Designing a minibinder for a SnoaL-like domain-containing protein

The target is a SnoaL-like domain-containing protein: MPRTVSEVAEIVANALSAIDAAALADVLAEDAVYEIPFTGHRSAGRDAVVATLGAGSAVAARIGLEKVEVTTTETADGFAVELVAEGRNPHTGRRYRLPSSAGLLTVRDGEVTRYRDYPNHGAATTLYGTKEVFQRFLDAAVDNRWDDLADLYSDDVVIEIPFAPAGVPRVTRDREELRKRFHQAGERRRITKADRVVVHETGDPEVLVAEYDLHGEYEGKPYVSTYAMVLTVRDGRIVHSRDYSGAPRFEE

The starting minibinder is: MTDEEFEELKEEIKKELRKFLKSEGINENVIAMISSEFNFLLDGAKSSRIRMQYFYSLIIFFGIFDSPKLVELLKEFLREMEKRK

The predicted pose of the binder on its target:
């Protein structure tokens, strides 16, 4: 007698929670199809579906995954799954819990014939640590990608510029004000490269200290500015920074 | 860059991605999945903030940071996307 939808859903939920794609082979139809509707990806056939879903173990290691919670909801011709990933961020050591995907599965004669997967594509950026975020900060600054730079900051960021000159706020608490300031500065200044970069790890995996020079042109005149930065990263974004700089040095 | 040069850059990224994943021992079905997601992002991205987050998520999930050549190509792509805003 074929398995019921409930029996199939239990087997699928157990396989997904164990990150064990091979266990799905028992309930996949020979001609089963796995799809990612967001991108149009399609894997056709039981073996291809198992092989595709088997990538999960390598991903699990990279994100420090410890547990996948699976909730099932029966539908008229199958069931839905909703997955929540839990683990310990290997970059920061902090525990995380994040929705990782939703899926719609069709069951016919006790077998899964279709699995439509809707993954959470923003999830990985929340797991970036200080080094990854700092490198993206430098890359965006050197390329003058001001919106990408602003998006590295949390919406409730605290930015301190303790040696701020007249006209520059010592504290900024609004990412959108910071975005505006980046664009305004970019009207007269273009950053061209970073060098003399030294990264100092600290005893707090969420905190990095960096030294670097930014070279650029201000209204056509070449300059170099030297920085020290204390950077705090949480959930893949800068939540606090203290930025130390002196006056730019212009070439004659 | 010209539109033709930009399409060549996208094709070079796709080719280098596949080469890297094969060299890491990733099976062909997973390569096809990752390639499909990158193709979608590269071909559709005249730039959406959501598409860029998607792109970076795929990079960290699949360890593409370990390929210096891919990283440099992706930086070049991001620079060109910024110019085309």

All structures and all effects of substitutions described here are computed predictions, not measurements.

What happens when the binder's third helix takes the substitution F62R? It is predicted to weaken binding greatly. Binder F62 rests against target V59, whereas the arginine variant cannot be placed reliably on the target. A long, charged side chain is probably a poor partner for this nonpolar spot. The starting design remains the current lead.

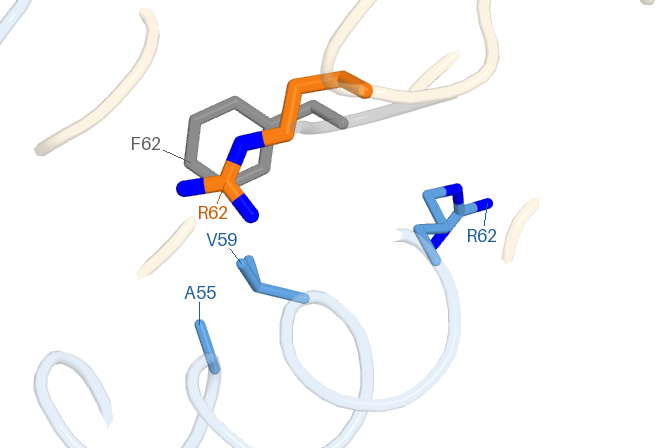
F62R is overlaid on the earlier pose near target A55, V59 and R62, with the old side chain gray, the new one orange and target residues blue. Dashes in these pictures mark polar contacts in a single prediction; only those that persist from model to model count as bonds in the text.

How does the binder fare with N27L, Y56K, S57Q and I60M together? Predicted binding falls sharply. In the current lead, N27 only grazes target A51, but Y56 lies against target R136, S57 hydrogen-bonds to the backbone of target H121, and I60 covers target A124 and Y128. The variant has no dependable pose. Lysine beside an arginine could be repulsive, though this step cannot isolate that effect.

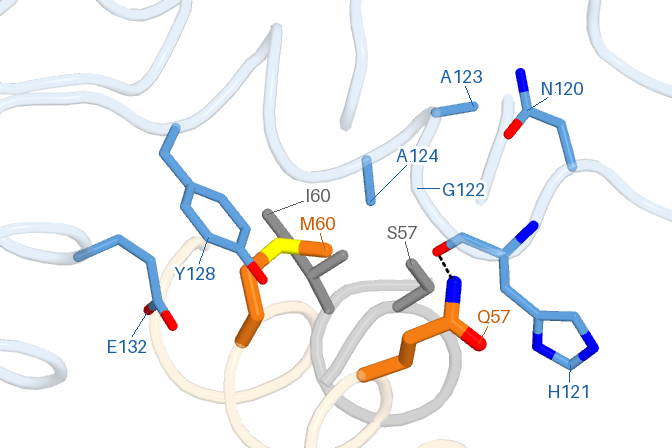
S57Q and I60M are shown with target residues including H121, A124 and Y128.

What about N29W, M33R, S36D and F65L? This set is predicted to weaken binding severely, and it leaves the binder's position uncertain. On the current lead's second helix, N29 meets target A48 and A51, M33 sits among target I36, H41 and T52, and S36 touches that same histidine. Binder loop residue F65 contacts target Y128. Bulk at 29 or charge at 33 might disrupt this close fit.

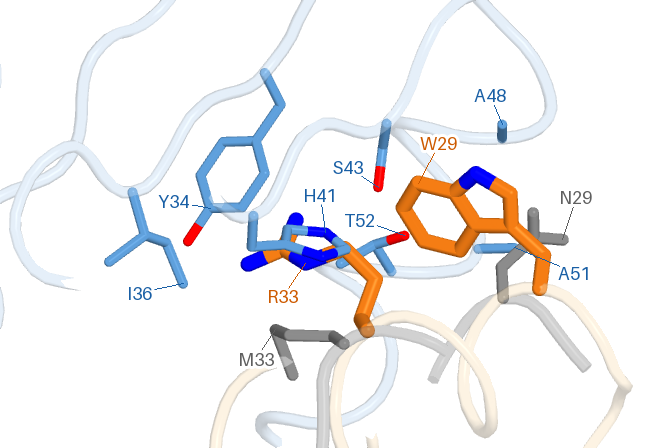
M33R and N29W are overlaid on the earlier pose near target I36, H41, A48, A51 and T52.

Where do S36T, E37Q, I60E and F62Q take the design? They lead to much weaker predicted binding, with no trustworthy pose. Binder S36 and E37 originally touch target H41 and T39, respectively. Binder I60 and F62 supply hydrophobic contact with target A124, Y128 and V59, so making both polar is a plausible cause.

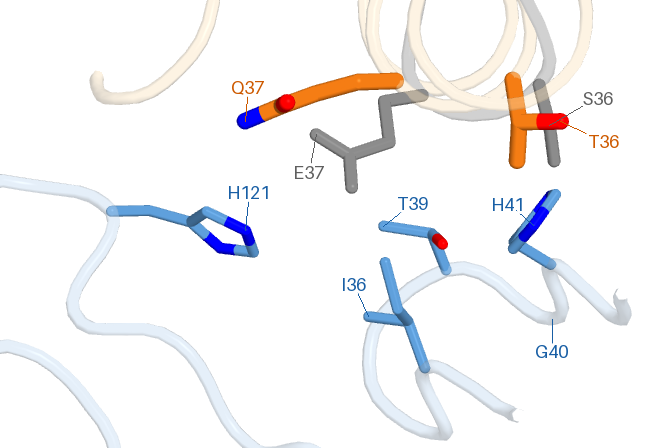
E37Q and S36T appear on the earlier pose beside target T39, H41 and H121.

What follows from N29V, S36E, F61R and E82I? Binding is again expected to be far weaker, and no clear arrangement emerges. Binder F61 nestles among target V59, I63 and A124, a nonpolar patch with little to offer arginine's charge. The other substitutions may contribute by disturbing contacts with target A48, A51, H41 and R145.

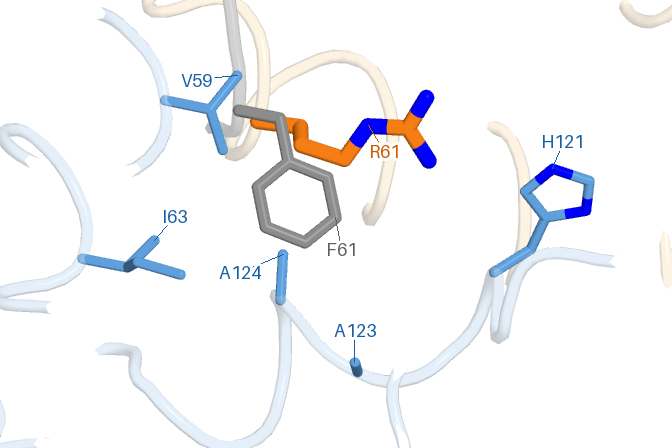
F61R is laid onto the earlier pose among target V59, I63 and A124.

Does R79L, on the binder's fourth helix, make a difference? It is predicted to weaken binding, though less drastically than the preceding steps. Binder R79 forms a salt bridge with target D143. Leucine cannot pair with that negative charge, which probably explains the loss, although the variant's own contacts are uncertain.

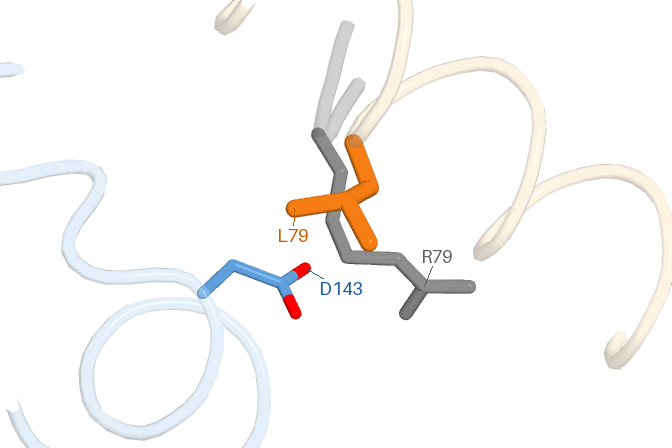
R79L is shown beside target D143.

How do F40L, Y54P, G63W and L78W work as a group? The prediction is a large loss of binding, without a settled pose. Binder F40, Y54 and L78 originally lean on target T39, H121 and R145, respectively, while G63 skims target R62. Proline may distort the binder's third helix, and tryptophan may strain a loop that held glycine, but these effects cannot be separated.

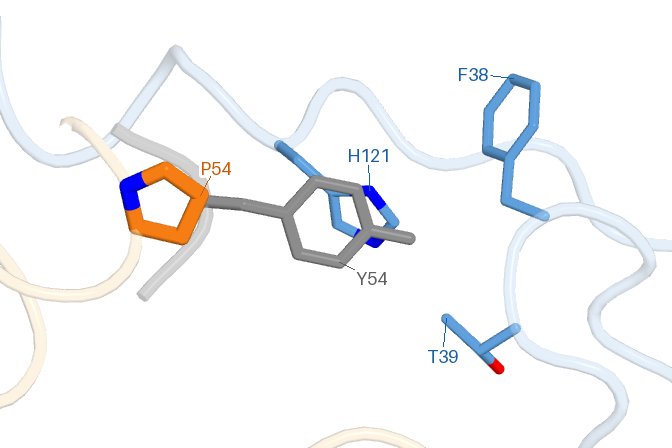
Y54P is overlaid on the earlier pose near target F38, T39 and H121.

What if the binder carries S36R, F40Y, F62D and K75E? These are predicted to weaken binding markedly, and the binder's placement becomes unreliable. Binder K75 forms a salt bridge with target D139, so glutamate would turn attraction into repulsion. F62D also brings a charge to nonpolar target V59, as F62R does. Either could matter, as could the changes beside target H41 and T39.

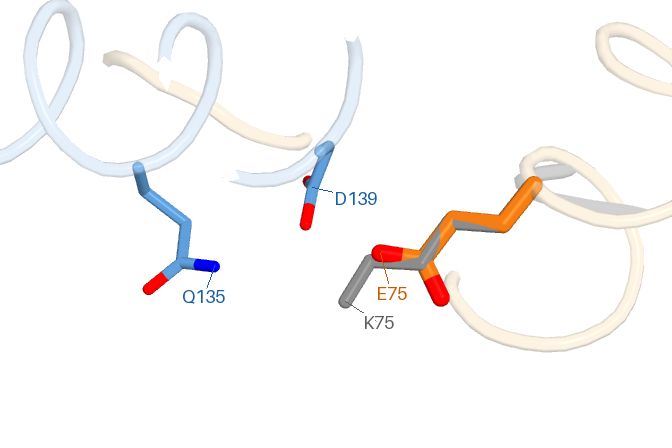
K75E appears on the earlier pose with target Q135 and D139.

And what of N29S, Y56R, F62M and E82D? Modelled binding drops steeply. Y56R would put a positive charge next to target R136, while the other substitutions shorten or reshape side chains facing target A48, A51, V59 and R145. With no credible pose to inspect, repulsion is only one possible reason.

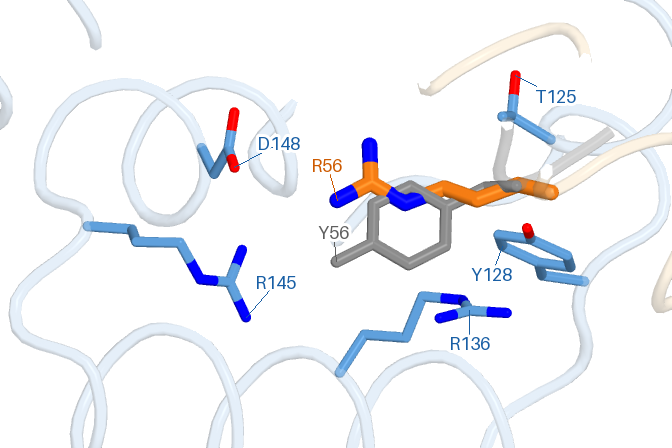
Y56R is shown with target T125, Y128, R136, R145 and D148.

How does F40T perform on its own? It is predicted to weaken binding, clearly but not drastically, and the variant's position on the target is in doubt. Binder F40, on the second helix, rests against target T39. The smaller threonine may fail to reach that partner, and its branched side chain may also suit the helix less well. The starting design is still the current lead.

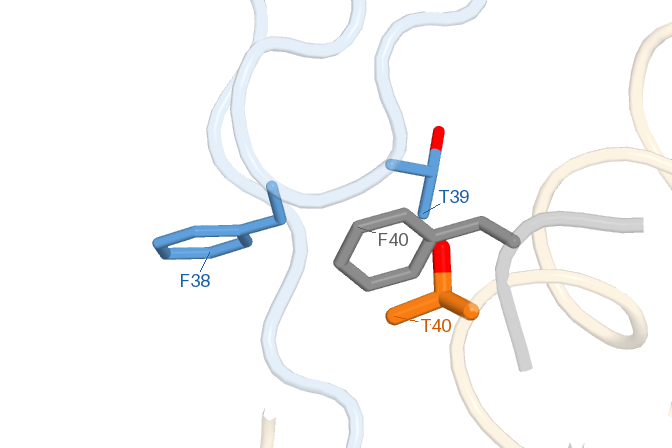
F40T is shown beside target F38 and T39.

What comes of A32S, Y56D, S57Y and F62H? Together they are predicted to strengthen binding greatly, and all four enter the current lead. Where binder Y56 simply lies against target R136, D56 forms a salt bridge with it and hydrogen-bonds to target T125 and Y128. Binder Y57 trades serine's hydrogen bond for packing against target H121 and A124. Binder H62 only brushes target V59 and R62, and S32, like the alanine before it, hardly reaches target H41.

Elsewhere, binder S36 gains a hydrogen bond to target T39 as binder E37 and F40 lose their packing there, and binder M52 settles against target R136 and D148. The polar network around D56 is an attractive explanation, but the gain belongs to the whole set.

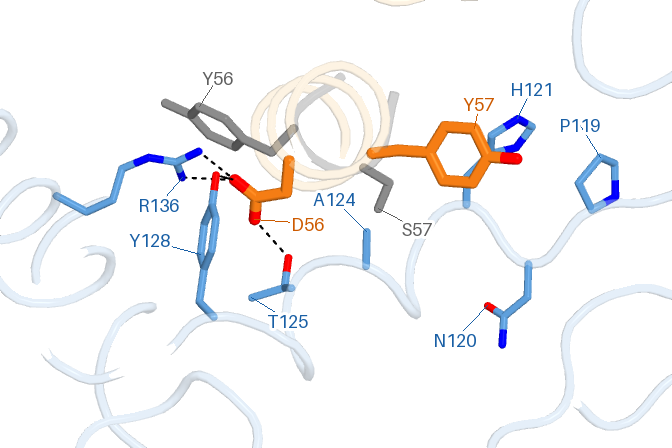
Y56D and S57Y are shown with target H121, A124, T125, Y128 and R136.

How does this new lead respond to N29T alone? Its predicted binding becomes far weaker. Binder N29 touches target A48 and A51, whereas threonine retains only A48. Farther along the helix, binder E37 loses the hydrogen bond and packing it makes with target H121 in the current lead. This suggests that the fit at 29 affects how the whole second helix sits.

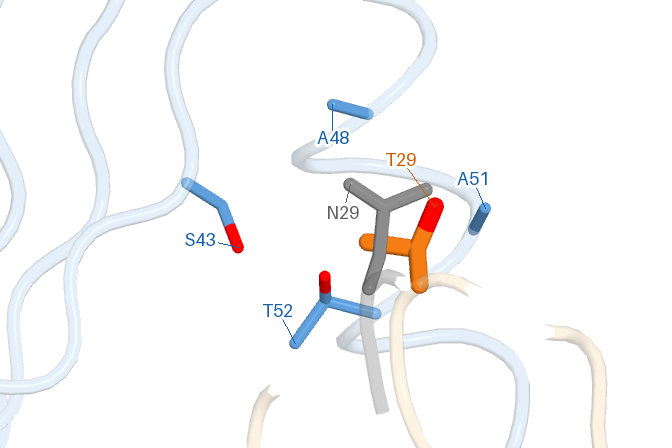
N29T is shown near target S43, A48, A51 and T52.

What does E82W do? It leaves predicted binding about the same, so it is not carried forward. Binder E82 lies against target R145, while tryptophan instead reaches target E201, T202 and G203. Meanwhile, binder K85 loses its salt bridge with target D147, and binder M52 loses its packing against target R136. The gains and losses may roughly cancel.

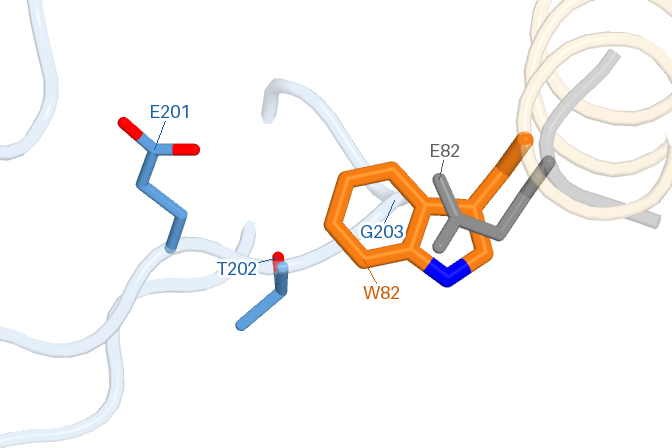
E82W is shown near target E201, T202 and G203, with the old binder laid onto the new pose.

Which way does F38L move the design? It is predicted to strengthen binding and joins the current lead. Neither side chain makes a lasting contact with the target, so direct contacts do not explain the result. Binder Y54 gains packing against target T39, as does binder K75 against target D139. Leucine may act indirectly by adjusting how the binder's helices fit together.

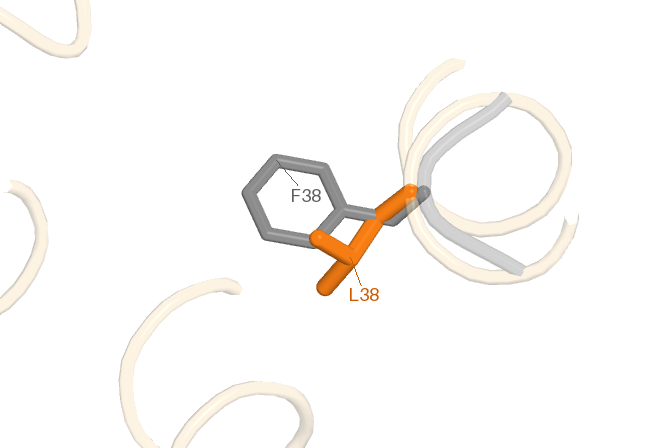
F38L is shown with no target residue close enough to be drawn.

What is the effect of E37D, D43Y, L78M and M81E? Predicted binding is essentially unchanged, and the current lead stays. Binder D37 keeps the hydrogen bond to target H121 but not glutamate's packing, and M78 meets target R145 more faintly than leucine does. Binder positions 43 and 81 have no consistent target contact before or after, which may be why they tolerate such different chemistry.

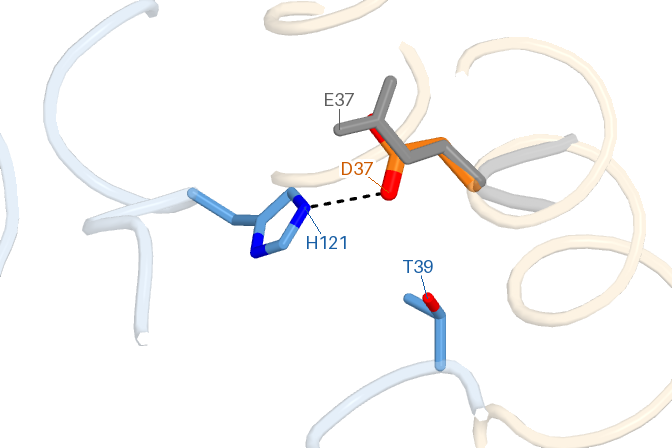
E37D is shown with target T39 and H121.

How do N29A, F40Y, R49Y and E72R compare? They are predicted to weaken binding substantially, leaving no reliable pose. R49Y removes the charge that pairs with target D151, and N29A trims the side chain facing target A48 and A51. These seem likelier causes than the other two, since binder F40 now only grazes target F38 and T39, and binder E72 has no regular target partner.

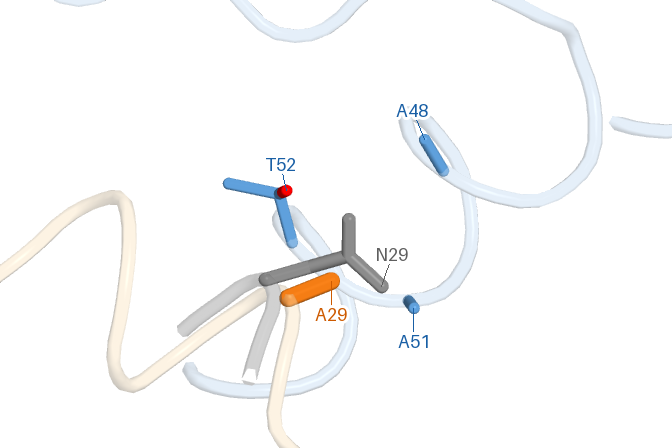
N29A is overlaid on the earlier pose beside target A48, A51 and T52.

What happens with D56E, which keeps the charge and adds one carbon? Binding is expected to weaken dramatically. Glutamate holds none of aspartate's contacts with target T125, Y128 and R136. Binder Y54, I60 and K75 also lose their packing against target T39, L127 and D139, respectively. Negative charge alone appears insufficient here: aspartate's shorter reach probably lets it form the hydrogen bonds and salt bridge at once.

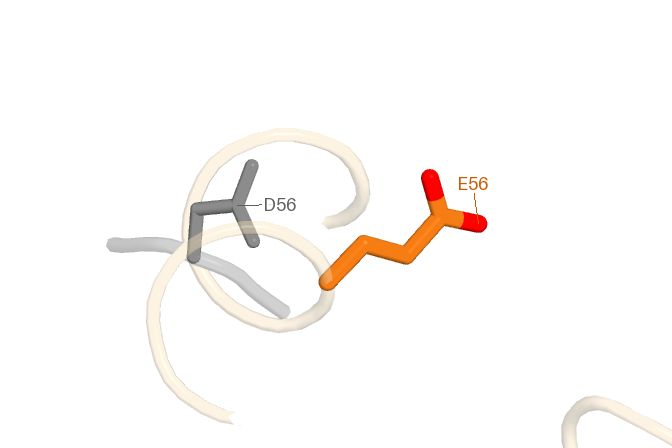
D56E is shown with the old binder laid onto the new pose and no target residue near enough to draw.

What results from N29K, D56W, I59S and E82Q? Computed binding is much weaker, and the pose is unresolved. Tryptophan cannot reproduce binder D56's polar network, and N29K alters a position already seen to be sensitive. Binder I59 lightly touches target Y128 and binder E82 rests on target R145, so those substitutions may also play a part.

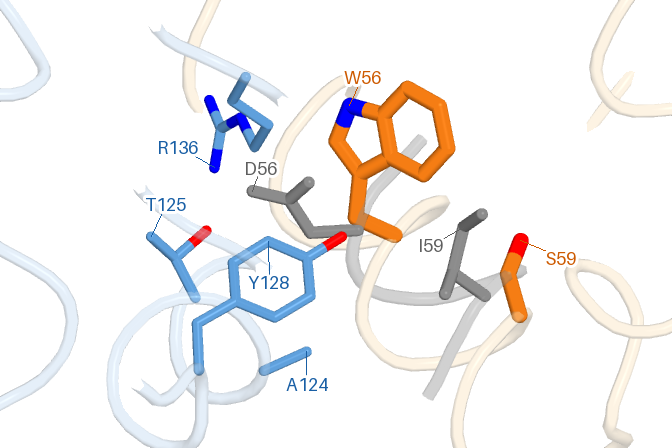
D56W and I59S are overlaid on the earlier pose near target A124, T125, Y128 and R136.

The best design overall carries A32S, F38L, Y56D, S57Y and F62H, and is predicted to bind far more strongly than the start, with a confidently modelled interface. Its sequence is: MTDEEFEELKEEIKKELRKFLKSEGINENVISMISSELNFLLDGAKSSRIRMQYFDYLIIFHGIFDSPKLVELLKEFLREMEKRK

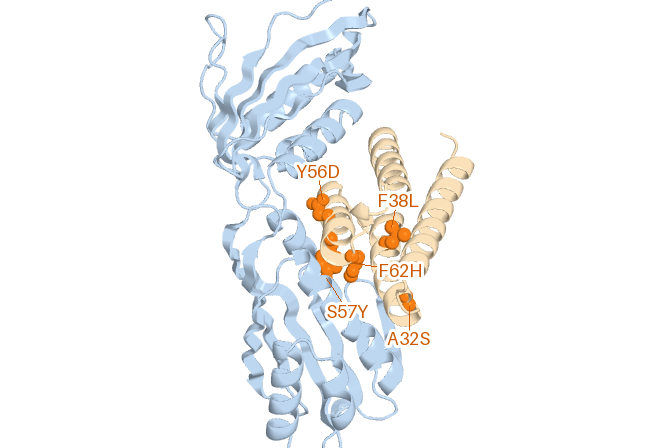
The final complex is shown with the target pale blue, the binder pale orange and the side chains that differ from the start as orange spheres.

Against this target, the predictions favor a third helix that combines a precise polar contact with hydrophobic packing. Binder position 56 does best with aspartate, engaging target T125, Y128 and R136. Beside it, binder Y54 and Y57 lie against target H121, while binder I60 and F61 cover the patch formed by target V59, I63, A124, L127 and Y128. The case for these aromatic and nonpolar residues rests on their contacts and on combined substitutions.

On the second helix, the favored binder has asparagine at 29 against target A48 and A51, methionine at 33 against target I36, H41 and T52, and hydrogen-bonding side chains at 36 and 37 for target T39 and H121. Leucine is preferred to phenylalanine at 38, despite making no steady contact. Positive residues at binder 49, 75, 79 and 85 pair with target D151, D139, D143 and D147, respectively, although only R79 is tested alone.

The predictions argue against lengthening binder D56 to glutamate, placing threonine at 29 or 40, putting arginine at 62, or replacing R79 with leucine. Less directly, they also discourage charges at 33, 60 and 61, positive residues at 56, and proline within the third helix.